The starting design was a nanobody against a heme-binding protein from Bacillota.

Target sequence: MEMNMDLAKKIVDTCYEDAKKKGLDMVFAVVNKHGELLAFNRMDEALLVSTKLAENKAWTAAALKMSTAELNLLIQPGGEFYGLQNFQDGRVVPFAGGIPLKSGDKIIGAVGVSGGSGEEDAGVCQAGVDYFNSL

Starting nanobody: QVQLQESGGGLVQAGGSLRLSCAASGSTSSFVYMGWYRQAPGKEREFVAGIILVGITKYADSVKGRFTISRDNDTVYLQMNSLKPEDTAVYYCAALRRSGASVTEDDFYWGQGTQVTVSS

Predicted starting complex, target first:
Amino acid sequence: MEMNMDLAKKIVDTCYEDAKKKGLDMVFAVVNKHGELLAFNRMDEALLVSTKLAENKAWTAAALKMSTAELNLLIQPGGEFYGLQNFQDGRVVPFAGGIPLKSGDKIIGAVGVSGGSGEEDAGVCQAGVDYFNSL
Amino acid sequence: QVQLQESGGGLVQAGGSLRLSCAASGSTSSFVYMGWYRQAPGKEREFVAGIILVGITKYADSVKGRFTISRDNDTVYLQMNSLKPEDTAVYYCAALRRSGASVTEDDFYWGQGTQVTVSS
Repeated sequence: MEMNMDLAKKIVDTCYEDAKKKGLDMVFAVVNKHGELLAFNRMDEALLVSTKLAENKAWTAAALKMSTAELNLLIQPGGEFYGLQNFQDGRVVPFAGGIPLKSGDKIIGAVGVSGGSGEEDAGVCQAGVDYFNSL
Repeated sequence: QVQLQESGGGLVQAGGSLRLSCAASGSTSSFVYMGWYRQAPGKEREFVAGIILVGITKYADSVKGRFTISRDNDTVYLQMNSLKPEDTAVYYCAALRRSGASVTEDDFYWGQGTQVTVSS
């Protein structure tokens, strides 16, 4: 399976429906394997900061080929990779809510979600990933 | 069940070299992080070297220039050169399994350890 704009839009829409059901105001982004933004939606009341965070969570997950939750564990203060969050002018986001999209063994893109707690961002992000995995 | 198995430890004279290996079994999951840690008697376990899936590495200051971490699929290596008595410890392999949306310490796996003894 390959990433394209139509698929990216459906993934963002799925994340949006889950956020709406949960009463959350969030931002959603999908990038391809090159980190290029293919789909983006911002709910009307989402935080201003979440606009960049959602895109950068998607970018981080694609670039490092790991979820931003996994990265978070590695870069805690005093952790082994503390400081990696400063790469690419602070674009590397080490907070939950970014997850790679895998087709077989290949990462074809990533989803990013921001606007709630780490658990809320991860859960809404996972809804989009679950939709993708159902295809 | 994921299991990590270290090998390559032993007794070596100061200035010598050893190569540690750690192979993962019991799962086909990719690991997003693999690393080496060590614990000397009476001390806390400390980080030695780590490597993430895309190849970025990190080393403790005490081993920089002497130790090299490398990875081949689910096997991680530690080349230890110019060994010192201070490097004497049990060396542990650790790996973080890909878990997705959330991760806990239960996704971190540890080997049983291999003894490295550096005599003066």

Numbering runs sequentially along each chain, without an antibody scheme. All structures and outcomes here were computed, and none was measured.

The binder's CDR3 lay along target Ser67, Ala69, Glu70 and Leu73, reaching Ala122 and Gln126. CDR1 and CDR2 covered target Leu64, Lys65, Met66, Leu74 and Phe81, while the binder's framework residues Tyr37 and Phe47 met target Glu80. Each round modified the running best, and replacements were carried forward only if they improved on it.

## Round 1: L96Y and R98E

Binder Leu96 rested against target Leu73 and Leu74. Binder Arg98 hydrogen-bonded to the target's Lys65 backbone and lay near its like-charged Lys102. Carrying L96Y and R98E, the binder was predicted to be greatly impaired in binding. No reliable pose emerged. Glutamate cannot donate that hydrogen bond, and tyrosine may have crowded its site, but the two effects could not be separated.

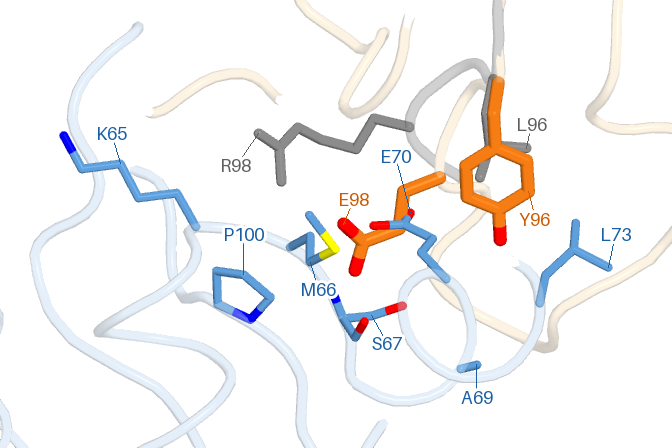
L96Y and R98E overlaid on the earlier pose near target Lys65, Glu70 and Leu73, with old side chains gray, new ones orange and target residues blue. These views use one predicted model apiece and draw its polar contacts as dashes; the text counts only contacts that most of the models share.

## Round 2: V54I

Val54, in CDR2, sat against target Leu64 and Lys65. Introduced into the binder, V54I gave a predicted affinity that was essentially conserved. Isoleucine touched the same residues, so its extra carbon apparently fitted without adding anything. Valine stayed.

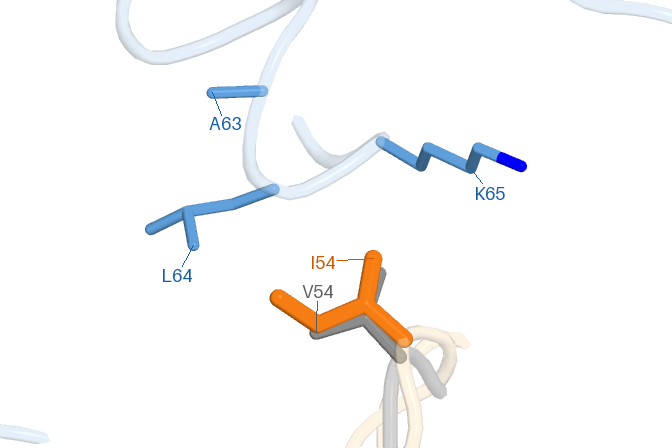
V54I beside target Ala63, Leu64 and Lys65.

## Round 3: S99M

Ser99, in CDR3, hydrogen-bonded to target Glu70 through both backbone and side chain. With S99M, modelled binding went down. The variant had no dependable pose. Methionine lacks the hydroxyl and is much longer, which probably suited this close polar contact poorly.

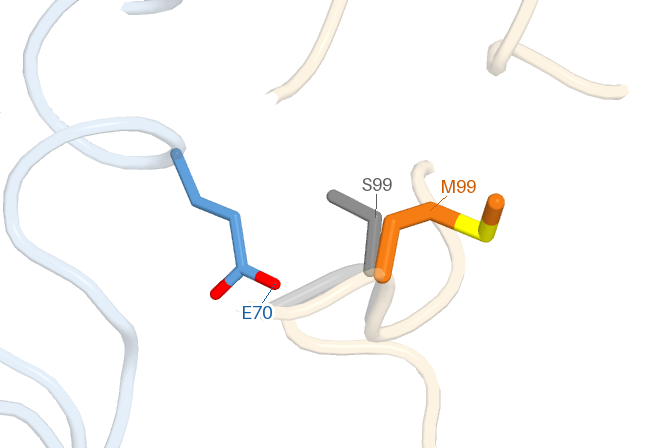
S99M beside target Glu70.

## Round 4: V103Y

Val103, in CDR3, nestled against target Ala69, Glu70 and Leu73. When the binder acquired V103Y, the complex was predicted to be less stable. Its placement became uncertain, perhaps because an aromatic ring was too large for a spot that valine filled against the helix.

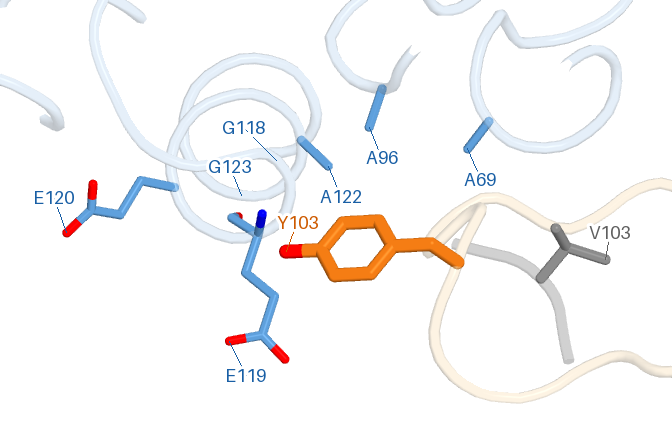
V103Y with target Ala69, Glu119 and Ala122 among the residues drawn.

## Round 5: A101L and V103Y

Binder Ala101 touched target Ala122 and Gln126, while binder Val103 lay on target Ala69, Glu70 and Leu73. Once A101L and V103Y were in the sequence, computed affinity was much lower. Again no pose was trustworthy. The loss exceeded that of V103Y alone, suggesting that leucine added further crowding.

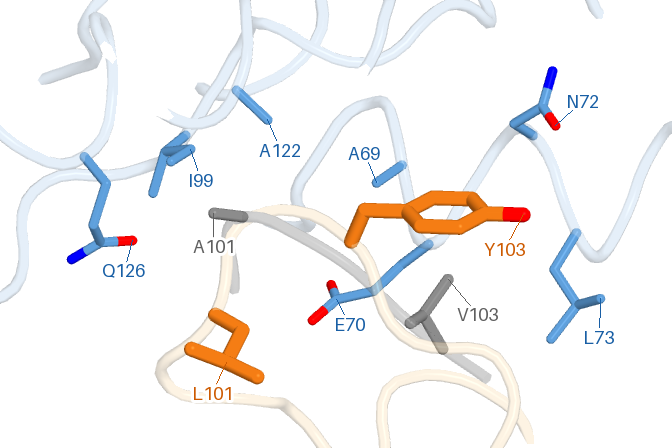
A101L and V103Y overlaid on the earlier pose near target Ala69, Leu73, Ala122 and Gln126.

## Round 6: L53I and S102N

Leu53 in CDR2 only grazed target Lys65, and Ser102 in CDR3 only grazed target Ala69. Carrying L53I and S102N, the binder was improved in predicted binding and became the running best. Ile53 now settled against target Lys65, whereas Asn102 made no lasting contact. Isoleucine's earlier branch may have fitted the lysine better, although neither replacement was tested alone.

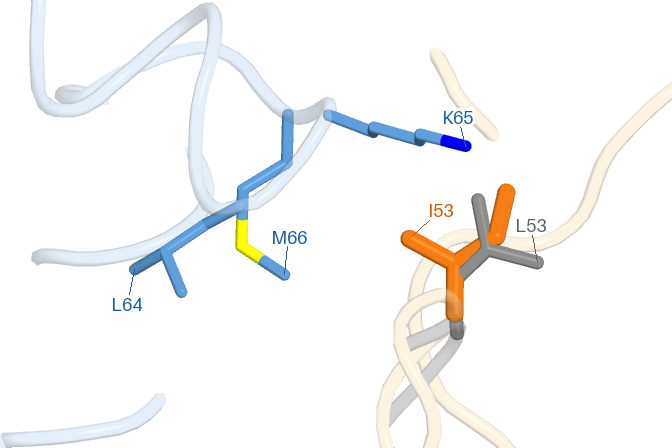
L53I beside target Leu64, Lys65 and Met66.

## Round 7: E105R

Glu105, in CDR3, had no persistent contact with the target. Introduced into the binder, E105R gave an improved predicted affinity, and this variant became the running best. Arg105 formed a salt bridge with target Glu80 and a hydrogen bond to the target's Leu73 backbone. Binder Leu96 shifted from target Leu74 to Glu70, and binder Arg98 stopped pressing on target Lys102. The gain probably came from exchanging an acid for a long, positive hydrogen-bond donor within reach of a target carboxylate.

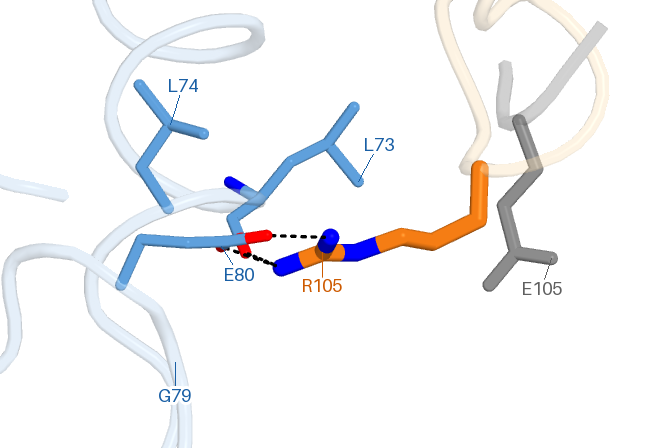
E105R with target Leu73, Leu74, Gly79 and Glu80.

## Round 8: R105L

Binder Arg105 linked target Glu80 and the Leu73 backbone. With R105L, modelled binding went down. Leucine merely brushed target Leu73, and binder Leu96 moved back from target Glu70 to Leu74. Despite the nearby target leucines, this position seemed to need arginine's reach and polar tip more than a hydrophobic group.

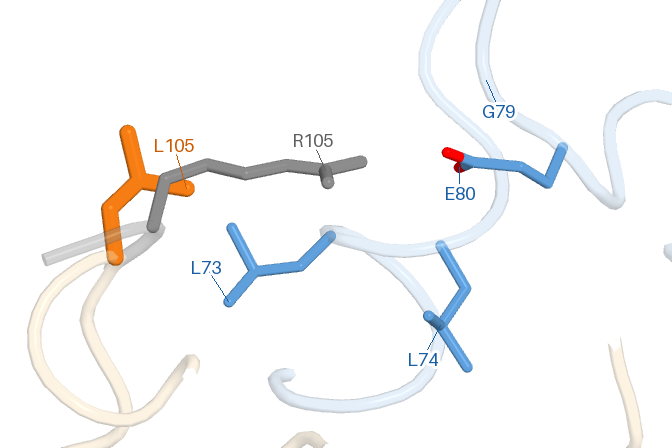
R105L with target Leu73, Leu74, Gly79 and Glu80.

## Round 9: F108Y

Phe108, in CDR3, by then made only faint contact with target Leu73 and Leu74. When the binder acquired F108Y, the predicted complex was less stable. Tyrosine leaned on target Leu73 and hydrogen-bonded to Glu80, but binder Lys58 lost its bond to the Glu80 backbone and binder Leu96 left target Glu70. The new hydroxyl may have disturbed a glutamate that already had good partners.

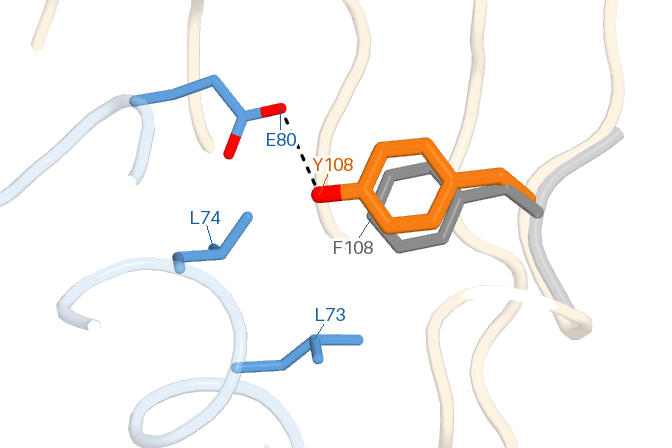
F108Y with target Leu73, Leu74 and Glu80.

## Round 10: I53N

Binder Ile53 lay against target Lys65. Once I53N was in the sequence, computed affinity was lower. Asparagine hydrogen-bonded to the Lys65 backbone in place of that packing, and binder Ala101 lost touch with target Gln126. A hydrogen bond must repay the cost of shedding water, and this one was probably worth less than isoleucine's nonpolar fit.

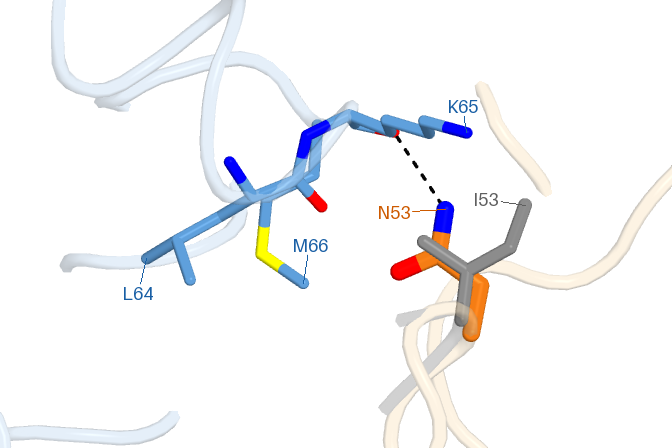
I53N beside target Leu64, Lys65 and Met66.

## Round 11: V54W

Binder Val54 still rested on target Leu64 and Lys65. Carrying V54W, the binder was severely impaired in predicted binding. Tryptophan found no stable contact. Binder Arg105 lost its salt bridge, Ala101 left target Gln126, and Leu96 traded target Glu70 for Leu74. A site that accepted isoleucine apparently could not hold an indole, and the disturbance reached CDR3.

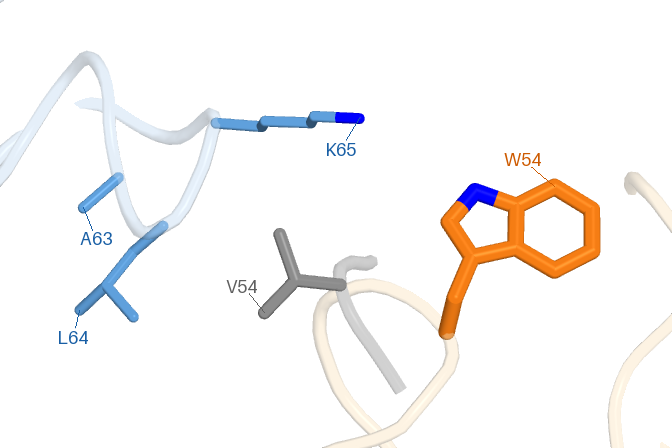
V54W with target Ala63, Leu64 and Lys65.

## Round 12: G50D

Gly50, at the base of CDR2, lightly touched target Phe81. Introduced into the binder, G50D gave a predicted affinity that was badly compromised. No convincing pose was found. Aspartate would plausibly have pushed a charge against the target's Phe81 ring and near its acidic Glu80, where glycine had left room.

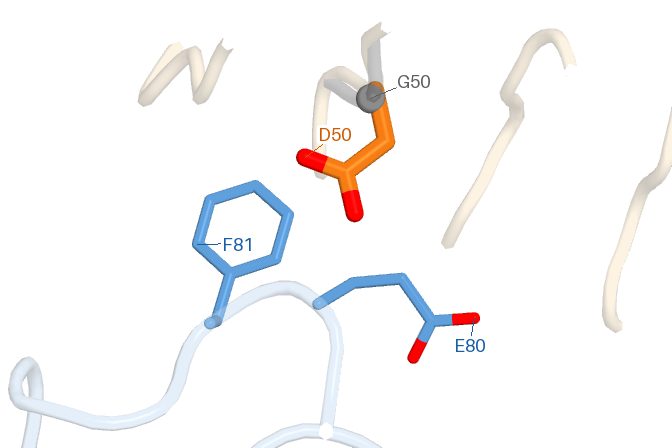
G50D overlaid on the earlier pose near target Glu80 and Phe81.

## Round 13: Y33V and L96A

Tyr33, in CDR1, contacted target Leu74, Glu80 and Phe81, and binder Leu96 contacted target Glu70. With Y33V and L96A, modelled binding went down sharply. The binder had no well-defined placement. Shrinking both side chains probably hollowed out the middle of the interface, though the share of each was unknown.

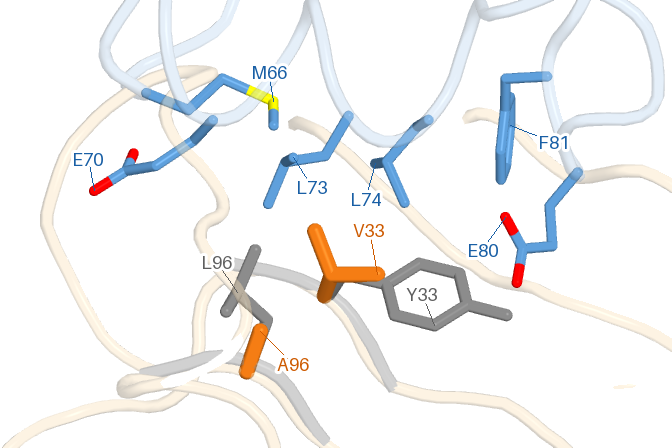
Y33V and L96A overlaid on the earlier pose near target Glu70, Leu74, Glu80 and Phe81.

## Round 14: K58N and L96Y

Binder Lys58 hydrogen-bonded to the backbone of target Glu80 and Tyr82 and lay on Phe81, while binder Leu96 touched target Glu70. When the binder acquired K58N and L96Y, the complex was predicted to be far less stable.

Asn58 kept the Glu80 and Phe81 contacts but missed Tyr82. Tyr96 touched target Glu70 and Leu73. Binder Arg98 moved away from target Lys102, lost its bond to Lys65, and took over from binder Ser99 in making a backbone bond to target Glu70. Either asparagine's shorter reach or a tyrosine-driven shift of CDR3 could have been responsible.

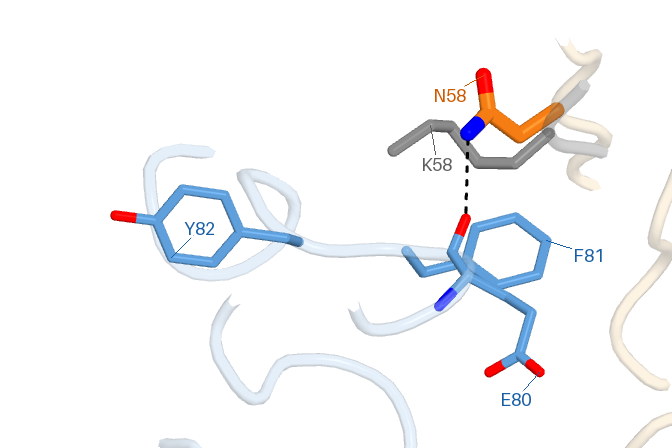
K58N with target Glu80, Phe81 and Tyr82.

## Round 15: I51V and I56T

In CDR2, Ile51 skimmed target Phe81, and Ile56 skimmed target Leu64 and Phe81. Once I51V and I56T were in the sequence, computed affinity was much lower. No credible pose remained. Such light contacts did not explain so large a loss, though one or both isoleucines may have supported the loop's shape.

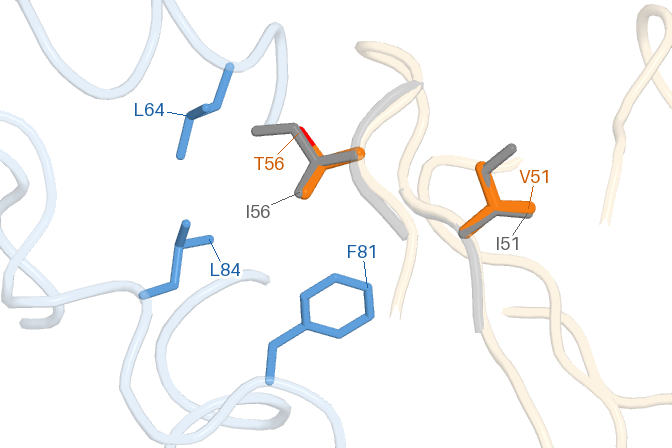
I51V and I56T overlaid on the earlier pose near target Leu64, Phe81 and Leu84.

## Round 16: V54Q

The valine at binder position 54 contacted target Leu64 and Lys65. Carrying V54Q, the binder was strongly impaired in predicted binding. Glutamine held no steady contact. Binder Ile52 picked up target Leu74, but binder Leu96, Ala101 and Arg105 lost their links to target Glu70, Gln126 and the Leu73 backbone, respectively. Together with the isoleucine and tryptophan results, this suggested a need for a compact, nonpolar side chain.

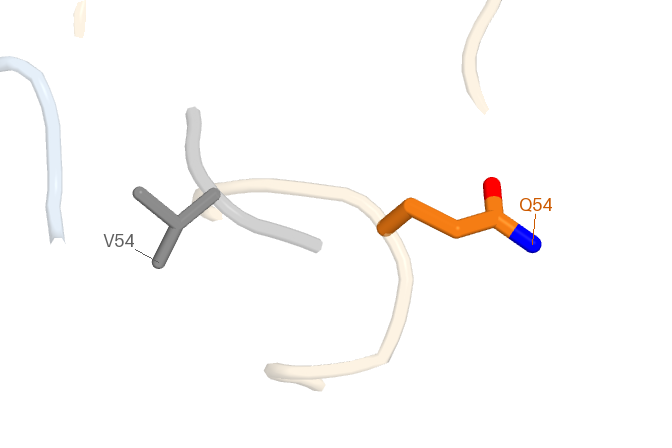
V54Q with the old binder overlaid on the new pose and no target residue near enough to draw.

## Round 17: V32R

Val32, in CDR1, sat against target Met66 and Glu70. Introduced into the binder, V32R gave a predicted affinity that was heavily compromised. Arginine kept both contacts and formed a salt bridge with target Glu70, but also approached the positive target Lys102. Binder Arg105 gained packing on target Leu73. However, binder Gly100 lost its backbone bonds to target Ser67 and Glu70, and binder Arg98 lost its bond to Lys65. Displacing these CDR3 anchors probably cost more than the salt bridge returned.

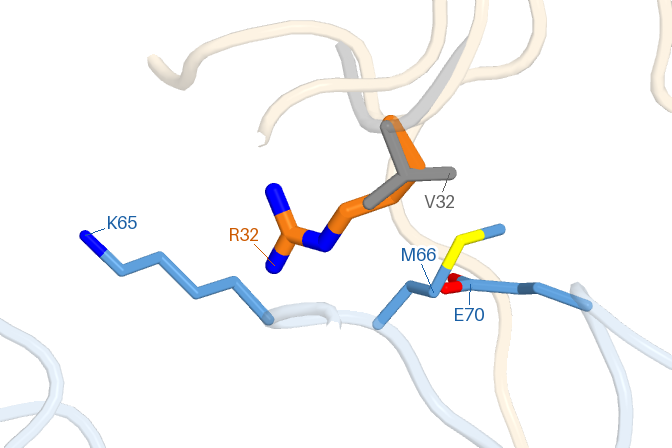
V32R with target Lys65, Met66 and Glu70.

## The final design and what the target favors

The best design overall came from round 7 and carried L53I, S102N and E105R. It was predicted to bind far better than the start, with moderate confidence in the modelled interface.

Final nanobody: QVQLQESGGGLVQAGGSLRLSCAASGSTSSFVYMGWYRQAPGKEREFVAGIIIVGITKYADSVKGRFTISRDNDTVYLQMNSLKPEDTAVYYCAALRRSGANVTRDDFYWGQGTQVTVSS

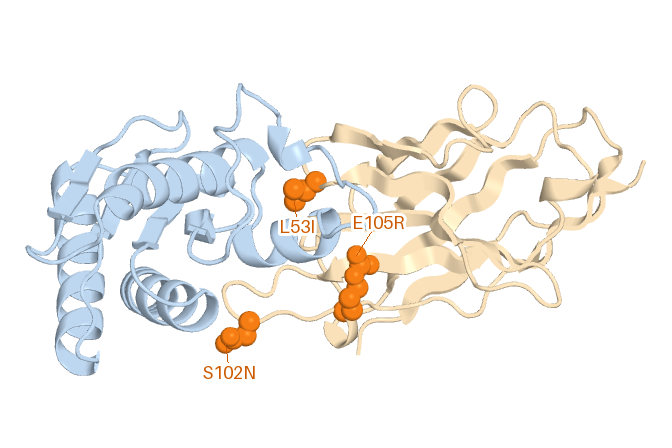
The whole final complex, with the target pale blue, the binder pale orange and the side chains changed from the start as orange spheres.

The predictions favor a long, positive side chain at binder position 105, pairing with target Glu80 and the Leu73 backbone. They also favor keeping the binder's other partners for the Glu80 to Tyr82 loop: Tyr33, Tyr37, Phe47, Ile52 and Lys58, with glycine at 50. Against target Leu64 and Lys65, compact branched hydrophobes fared best, namely isoleucine at binder position 53 and valine or isoleucine at 54.

Around target Ser67 to Leu73, the models favor a close-lying CDR3 with small Ser99, Gly100, Ala101 and Val103, its backbone bonded to target Ser67 and Glu70. Binder Val32, Leu96 and Arg98 are best retained, although the evidence for the last two came only from paired replacements.

The predictions argue against bulky groups at binder positions 54, 99 and 103, polar ones at 53 and 54, and acids near target Glu80. They also discourage adding a hydrogen bond or salt bridge at the expense of existing contacts, as happened at binder positions 32, 53 and 108.